The site on this tail fiber assembly protein from Salmonella enterica posed a problem of mixed chemistry. A helical stretch set acidic and basic side chains around an exposed leucine, while a neighboring patch offered hydrophobic surface, backbone polar groups and a lysine. An antibody Fv had to cover the greasy parts and also find partners for the polar groups it shielded from water.

The target sequence was: MSYHHGMPFDPQNTDVKETDQFGRKYATRYCTGTGQRDVFPSPIHATEAARIKAQEISVAVSQIVIVQTRLLTSPKDTELNKYLEDWRRYLLEMYDINPANAPQQVGLWPKKPTEV

The starting Fv was: VH: EVQLVESGGGLVQPGGSLRLSCAASGFTSTSAYMHWVRQSPGKGLEWVARIYLSYGYIRYADSVKGRFTISADTSKNTAYLQMNSLRAEDTAIYYCSRQEINQGRGLLYWGQGTLVTVSS VL: DIQMTQSPILLSASVGDRVTITCRASQDVDYYLAWYQQRTNGSPRLLIYSAGYLASGVPSRFSGSRSGTDFTLTISSLQPEDIADYYCQQTDSSPWTFGAGTKVEIK

Modelled complex:
């Protein structure tokens, strides 16, 4: 096989379903030449980009409130304060997404914080 | 057409200071990070710092924290790296690079680099 | 910090050869992996983002793939202008760490 992601996409060969970081479903493909399984997310177009932006701003606001509330009993927890700042950064990154010019590939969008 | 140009590199003694500049032209938005990345024969490419131009969110590599300060003047389209308490291991070519929020998570635009040599 | 282990350090190949460079992350980075090319006396140039997507203007002979924490950059038919150093970079979590690089040369 010359294409490194393996064979051409075959939706009937993808019984295993995965979702991307925004909850969108997409197919995976199995590359028989390398034994690899690639994630192949569908493009994000302008209408869906606007929906995702609004969804993720709401998620970030909720997480900020939750982490602020957790900090009431642990105000000097350095890891939790870093997590709060990461959610605030994520909120503003998402706010700066312009749906008309947003990246179409999910991997190019801002990444949600993870608690360490 | 867009361009990044670094300047301010040179020879400095250990413990000394230098200020690097990254002049940007052709960009129309502040929805971007400016990054400093350095390259040396011993350590290869090493991320140093970033600043979010619109909001001023800053991160540093641990190796430079407390010694280096990143800043930006968006009215002059210029980012800066103030380097204090320089050590021999800070010797490198310093690149600035721009990451557009609406273009993804890659370092898409790079300057030509400026050489910093820390030697007695 | 996430360590990125590149191999080989040096790769000698002939024009027309299929070339594969590997990069392993010390922990899961999903598909947040970029590849850069750097020619002699040049600045890094973004080739691949999100493990497998070509940056604008990059020739189609370049491709990338992922299996877990193992990533590959492939040049399907090496050209003389592909003589360069190649670096991977994880873009999952700060700090965005680079691999040590792979030098590609014509033997």
């Amino acid at each position: 096989m010359s294409y490194h992601h393996g064979m051409p996409f075959d939706p009937q060969n993808t019984d295993v379903k995965e979702t991307d970081q925004f909850g969108r479903k997409y197919a995976t493909r199995y590359c028989t030449g390398t034994g690899q399984r690639d994630v192949f997310p569908s493009p994000i177009h302008a209408t869906e980009a606007a929906r995702i932006k609004a969804q993720e701003i709401s998620v970030a606001v909720s997480q900020i409130v939750i982490v602020q509330t957790r900090l009431l009993t642990s105000p000097k927890d350095t890891e939790l304060n870093k997590y709060l700042e990461d959610w605030r950064r994520y909120l503003l990154e998402m706010y700066d997404i312009n749906p008309a010019n947003a990246p179409q590939q999910v991997g190019l969008w801002p990444k949600k914080p993870t608690e360490v | 057409e867009v361009q990044l140009v670094e300047s301010g590199g040179g020879l400095v003694q250990p413990g000394g200071s230098l200020r690097l500049s990254c002049a940007a032209s052709g960009f129309t938005s502040t929805s971007a990070y400016m990054h400093w990345v350095r390259q040396s024969p011993g350590k290869g490419l090493e991320w140093v710092a970033r600043i979010y131009l619109s909001y001023g969110y800053i991160r540093y590599a641990d190796s430079v924290k407390g010694r280096f300060t990143i800043s930006a003047d968006t009215s002059k389209n210029t980012a800066y790296l103030q380097m204090n308490s320089l050590r021999a291991e800070d010797t490198a070519i310093y690149y600035c690079s721009r990451q557009e929020i609406n273009q993804g998570r890659g370092l898409l635009y790079w300057g030509q680099g400026t050489l910093v040599t820390v030697s007695s | 910090d996430i360590q990125m282990t590149q191999s080989p350090i040096l790769l000698s190949a002939s024009v027309g050869d299929r070339v594969t460079i590997t990069c392993r992350a010390s922990q899961d980075v999903d598909y947040y992996l970029a590849w850069y090319q750097q020619r002699t006396n040049g600045s890094p140039r973004l080739l691949i983002y999100s493990a497998g997507y070509l940056a604008s203007g990059v020739p189609s002979r370049f491709s990338g793939s992922r299996s877990g924490t193992d990533f590959t950059l492939t040049i399907s038919s090496l050209q003389p202008e592909d003589i360069a150093d190649y670096y991977c970079q994880q873009t999952d979590s700060s700090p965005w760490t680079f691999g040590a690089g792979t030098k590609v040369e014509i033997k």

All structures and binding effects described here were predicted by computation, and none was measured in a laboratory. Residues are numbered sequentially along each chain, without a standard antibody scheme.

In the starting model, VH lay along the helix. VH Tyr33 hydrogen-bonded to target Glu93, while VH Ser31, Tyr52 and Tyr55 did so to target Asp96. VH Tyr55 and Tyr57 covered target Leu92, and VH Arg59 formed a salt bridge with target Asp86. VL and the VH CDR3 loop met the target stretch from Gln105 to Lys111. This design served as the first lead.

Swapping in VH I58K and VL Y31F was predicted to leave the Fv an about equally good binder. VH position 58, in CDR2, made no lasting contact with the target as either isoleucine or lysine. In VL CDR1, Phe31 rested against target Val106 and Gly107 just as Tyr31 had, suggesting that the ring could do this job without its hydroxyl. Neither mutation was carried forward.

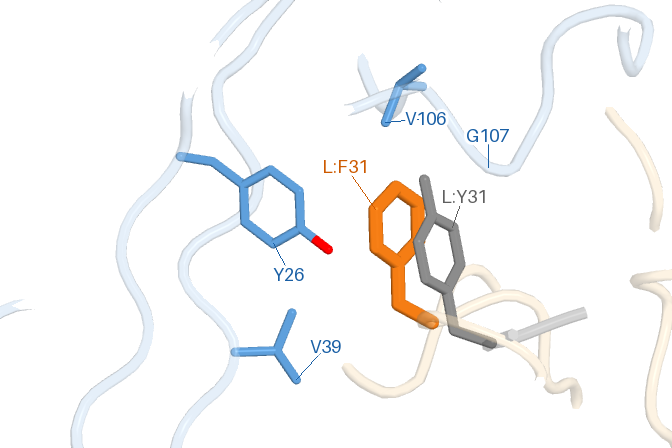
VL Y31F near target Tyr26, Val39, Val106 and Gly107, with the old side chain in gray, the new one in orange and target residues in blue. Here and below, any dashes link polar atoms that lie close in one sampled model; the text follows the consensus of the predictions, so the two can differ.

Within the Fv, the VL D30E and Y31F changes together increased predicted affinity. Phe31 again kept the contacts with target Val106 and Gly107, and neither aspartate nor the longer glutamate at VL position 30 held a steady contact. The contacts therefore did not explain the gain. The previous mutant hinted that Glu30 mattered, but neither mutation was tested alone. This mutant became the current lead.

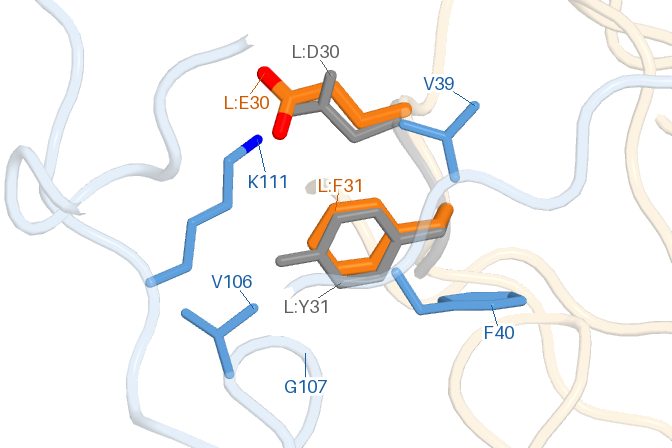
VL D30E and Y31F with target Val39, Phe40, Val106, Gly107 and Lys111.

For VH Q103G with VL Y32K, the computed binding verdict was favorable. In CDR1, VL Tyr32 had lain against target Gly107 and Lys111, whereas Lys32 stayed on Gly107 and hydrogen-bonded to target Gln21. VH position 103, in CDR3, only grazed the target before and after. The pose shifted, giving a backbone hydrogen bond between VH Arg105 and target Leu108 and a hydrogen bond from VL Ser93 to target Lys111, while VL Ser65 lost its bond to target Gln36. The lysine's reach or the glycine's flexibility may have allowed the new fit. Both mutations passed into the current lead.

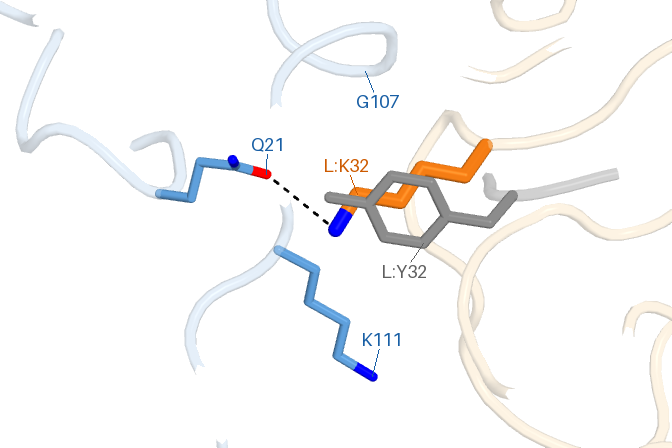
VL Y32K with target Gln21, Gly107 and Lys111.

Per the model, VH Y33Q with Y57S probably lowered affinity sharply. In the current lead, VH Tyr33 of CDR1 had pressed against target Glu93 and hydrogen-bonded to it, and VH Tyr57 of CDR2 had covered target Arg88, Arg89 and Leu92. The mutant could not be placed reliably, so its contacts were unknown. Removing both rings plausibly stripped too much surface from the helix, though the blame could not be divided. The lead was kept.

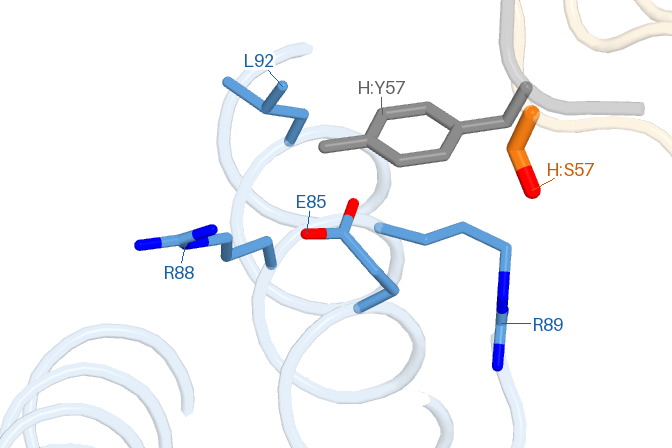
VH Y57S, overlaid on the lead's pose, with target Glu85, Arg88, Arg89 and Leu92.

Following VH Y57D and I58T, the modeled complex showed severely impaired binding. Again no trustworthy pose emerged. An aspartate might seem a natural partner for target Arg88 and Arg89, but it is short and offers little to a leucine. Since VH Ile58 had made no steady contact, loss of the ring was the likelier cause, though this was an inference. The pair was discarded.

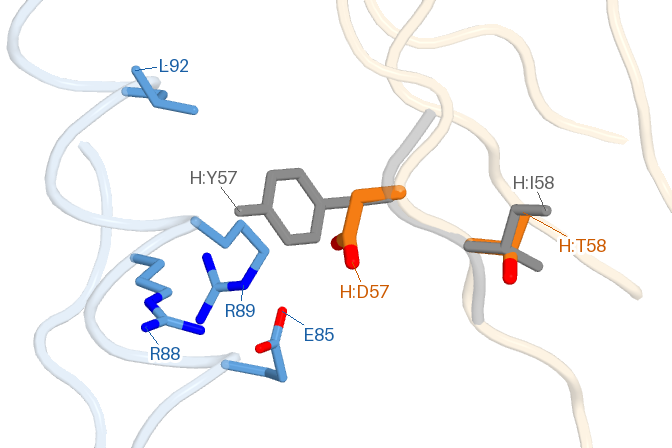
VH Y57D and I58T, overlaid on the lead's pose, with target Glu85, Arg88, Arg89 and Leu92.

Applied to the current lead, VL G52S was predicted to be strongly detrimental. Gly52, in CDR2, had only brushed target Phe40, and Ser52 made no steady contact. The pose shifted, and nearby VL Ser50 came off target Leu108. So small a change in contacts hardly explained so large a loss. Glycine may have permitted a backbone shape or close approach that a side chain hindered, and it stayed in the lead.

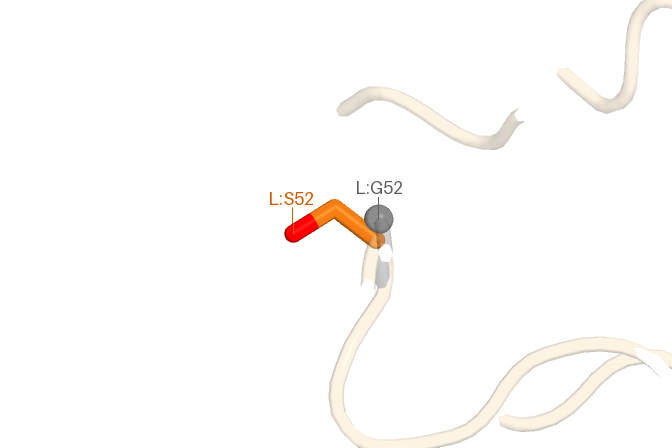
VL G52S, with the previous binder overlaid on the new pose and no target residue near enough to draw.

Swapping in VH S31K and S54T was expected to leave the Fv a weaker binder. VH Ser31, in CDR1, had hydrogen-bonded to target Asp96, whereas Lys31 lay against that residue with neither the bond nor a salt bridge. VH position 54 skimmed Asp96 as either serine or threonine. As the pose shifted, VH Tyr52 lost its hydrogen bond to the backbone of target Leu92, and new bonds to the backbones of target Trp109 and Pro41 evidently did not compensate. A short, well-placed donor may suit this aspartate better than a long, charged one. Neither mutation was kept.

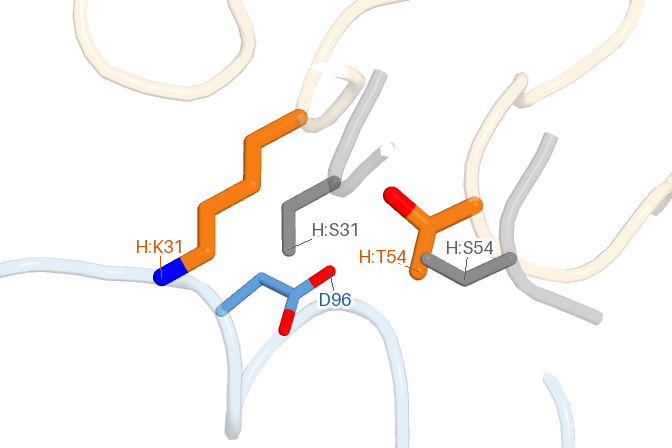
VH S31K and S54T with target Asp96.

Within the Fv, the VH Y57Q change alone greatly decreased predicted affinity. The binder adopted a different pose, in which Gln57 had left target Arg88, Arg89 and Leu92 and made only glancing contact with target Glu93, Trp109, Pro110 and Lys111. This mutant isolated position 57. A broad aromatic ring can cover both a leucine and the aliphatic stems of arginines, which a flexible amide apparently could not do. The current lead retained Tyr57.

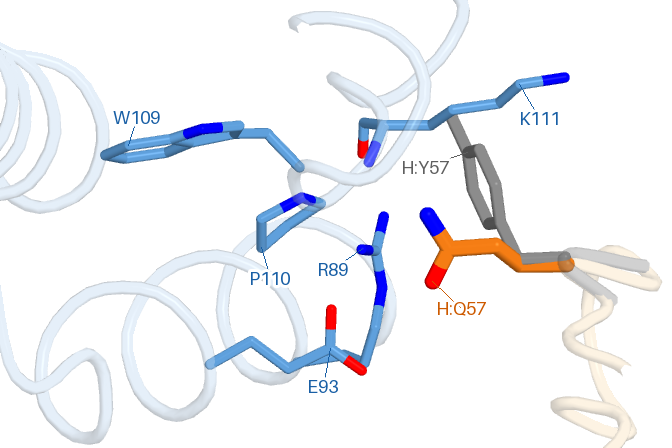
VH Y57Q, with the previous binder overlaid on the new pose, and target Arg89, Glu93, Trp109, Pro110 and Lys111.

Looking at VH Y52R with Y57D, the predicted verdict was heavily unfavorable. Both new CDR2 residues found salt bridges, VH Arg52 with target Asp96 and VH Asp57 with target Arg89. However, gone were the Tyr57 packing and the Tyr52 contacts with target Glu93 and the Leu92 backbone. In the shifted pose, VH Ser31 also let go of Asp96, and VH Tyr33 no longer pressed against Glu93. Salt bridges must repay the cost of removing water from their charges, and here they seemed a poor trade for fitted rings. The lead was unchanged.

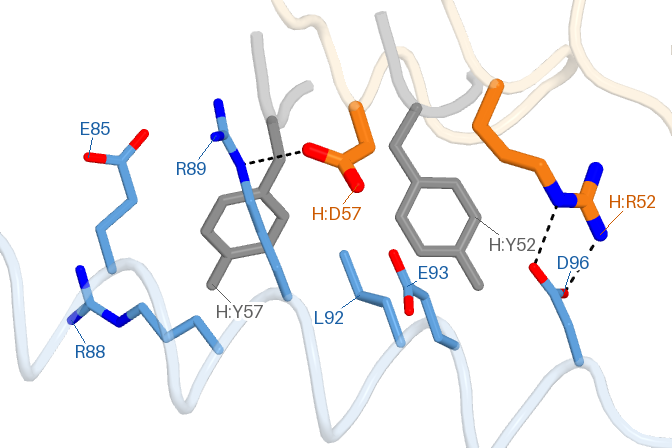
VH Y52R and Y57D with target Glu85, Arg88, Arg89, Leu92, Glu93 and Asp96.

According to the model, VL A51Y with Y53R probably cut affinity by a wide margin. In CDR2, VL Ala51 and Tyr53 had both rested on target Phe40, and Tyr53 had also lain against target Gln105 and hydrogen-bonded to it. The mutant bound in another pose, where neither new residue held a contact. Crowding at position 51, loss of the ring at 53, or both could have been responsible. The pair was dropped.

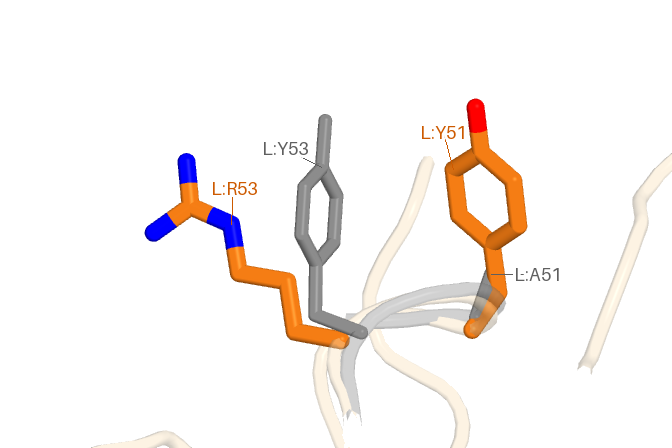
VL A51Y and Y53R, with the previous binder overlaid on the new pose and no target residue near enough to draw.

Following VH G106L, the complex showed improved binding in the prediction. VH Gly106, in CDR3, had made no steady contact, whereas Leu106 lightly touched target Leu108. VH Asn102 gained contact with target Asn101 but lost its hydrogen bond to the Asp96 backbone, and VL Ser50 and Asp92 lost packing against target Leu108 and Lys111, respectively. The contacts alone gave no clear account of the gain. Leucine may have added hydrophobic cover or steadied the loop. This mutant became the current lead.

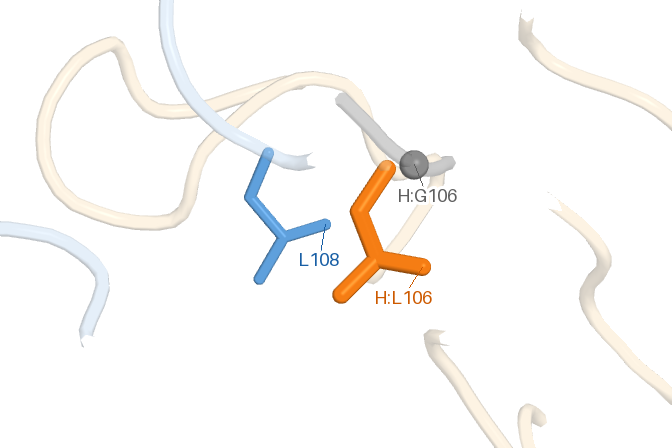
VH G106L with target Leu108.

Applied to this lead, VL D28K was predicted to be roughly neutral. VL Asp28, in CDR1, had grazed target Lys17, and Lys28 made no lasting contact. Elsewhere, VH Leu106 settled against target Leu108 and VL Arg66 against target Asp38. Tolerance of a charge reversal suggested that this position lay mostly in solvent. The mutation was not adopted.

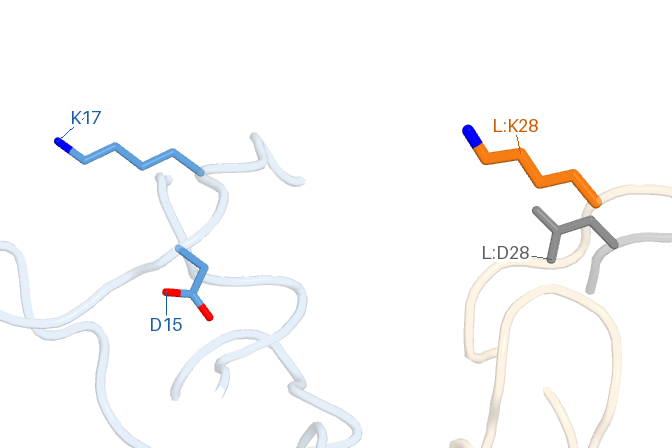
VL D28K with target Asp15 and Lys17.

Swapping in VH Y57S and VL G52L was predicted to make the Fv a far weaker binder. VH Tyr57 had spanned target Glu85, Arg88, Arg89 and Leu92, but Ser57 merely brushed Arg89. VL position 52 stayed marginal, skimming target His5 as glycine and target Phe40 and Pro41 as leucine. The pose shifted, separating VH Tyr52 from target Leu92 and breaking the hydrogen bond from VH Ser31 to target Asp96, although VH Arg105 gained bonds to the target backbone. Each position had already proved sensitive alone, so either mutation could have caused the loss. Both were rejected.

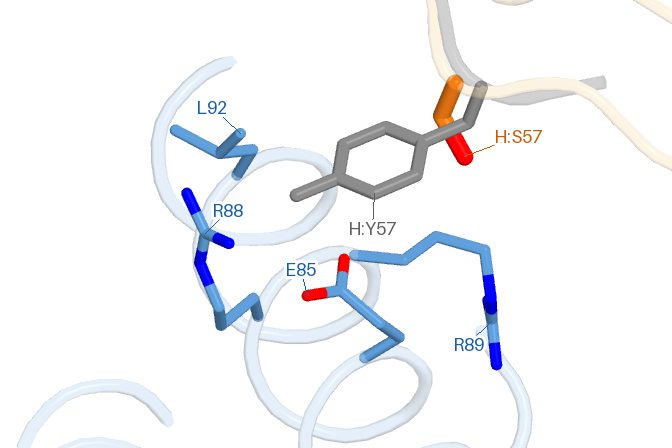
VH Y57S with target Glu85, Arg88, Arg89 and Leu92.

Within the Fv, the VL S93Y change left predicted affinity about the same. VL Ser93, in CDR3, had hydrogen-bonded to target Lys111, which Tyr93 only grazed. That bond appeared dispensable, perhaps because neighboring VL Asp92 already paired with the lysine. The current lead was kept.

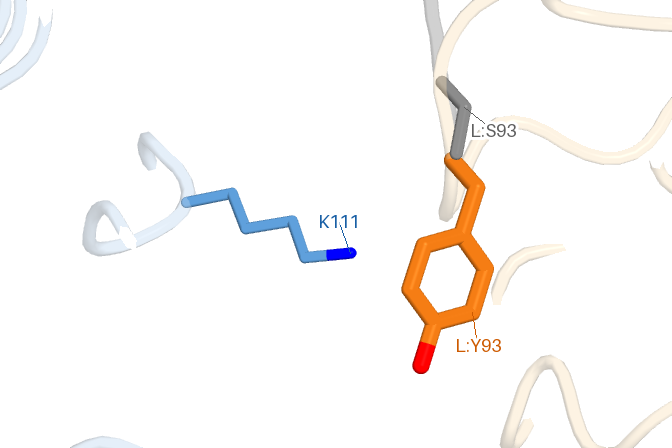
VL S93Y with target Lys111.

The best design overall carried VH Q103G and G106L with VL D30E, Y31F and Y32K, and was predicted to bind far better than the starting Fv.

Its sequence was: VH: EVQLVESGGGLVQPGGSLRLSCAASGFTSTSAYMHWVRQSPGKGLEWVARIYLSYGYIRYADSVKGRFTISADTSKNTAYLQMNSLRAEDTAIYYCSRQEINGGRLLLYWGQGTLVTVSS VL: DIQMTQSPILLSASVGDRVTITCRASQDVEFKLAWYQQRTNGSPRLLIYSAGYLASGVPSRFSGSRSGTDFTLTISSLQPEDIADYYCQQTDSSPWTFGAGTKVEIK

In its confidently modeled interface, VL Glu30 formed a salt bridge with target Lys17, a pairing not seen when that mutation first entered. VL Phe31 now lay against target Met7 and Pro41.

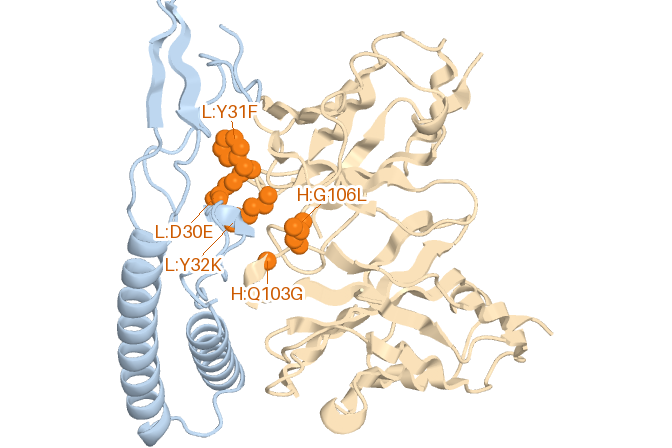
The final complex, with the target in pale blue, the binder in pale orange and side chains that differ from the start as orange spheres.

Taken together, the predictions favored aromatic cover and well-placed neutral hydrogen bonds along the target helix. The clearest need was tyrosine at VH 57, over target Leu92 and the nearby arginines, since every mutant with a smaller polar or acidic residue there fared far worse. The models also supported keeping VH Tyr33 and Tyr52 at target Glu93, and VH Ser31 and Tyr55 at target Asp96, though none was tested alone. Around target Gln105 to Lys111, they favored leucine at VH 106, glycine at VH 103 together with lysine at VL 32, and retention of VL Tyr53 and Asp92. Glutamate at VL 30 was favored alongside phenylalanine at VL 31, while VL 28 and 93 tolerated the changes tried. The predictions argued against trading the helix-facing rings for salt bridges, and against enlarging VL Gly52 or remodeling its CDR2 neighbors.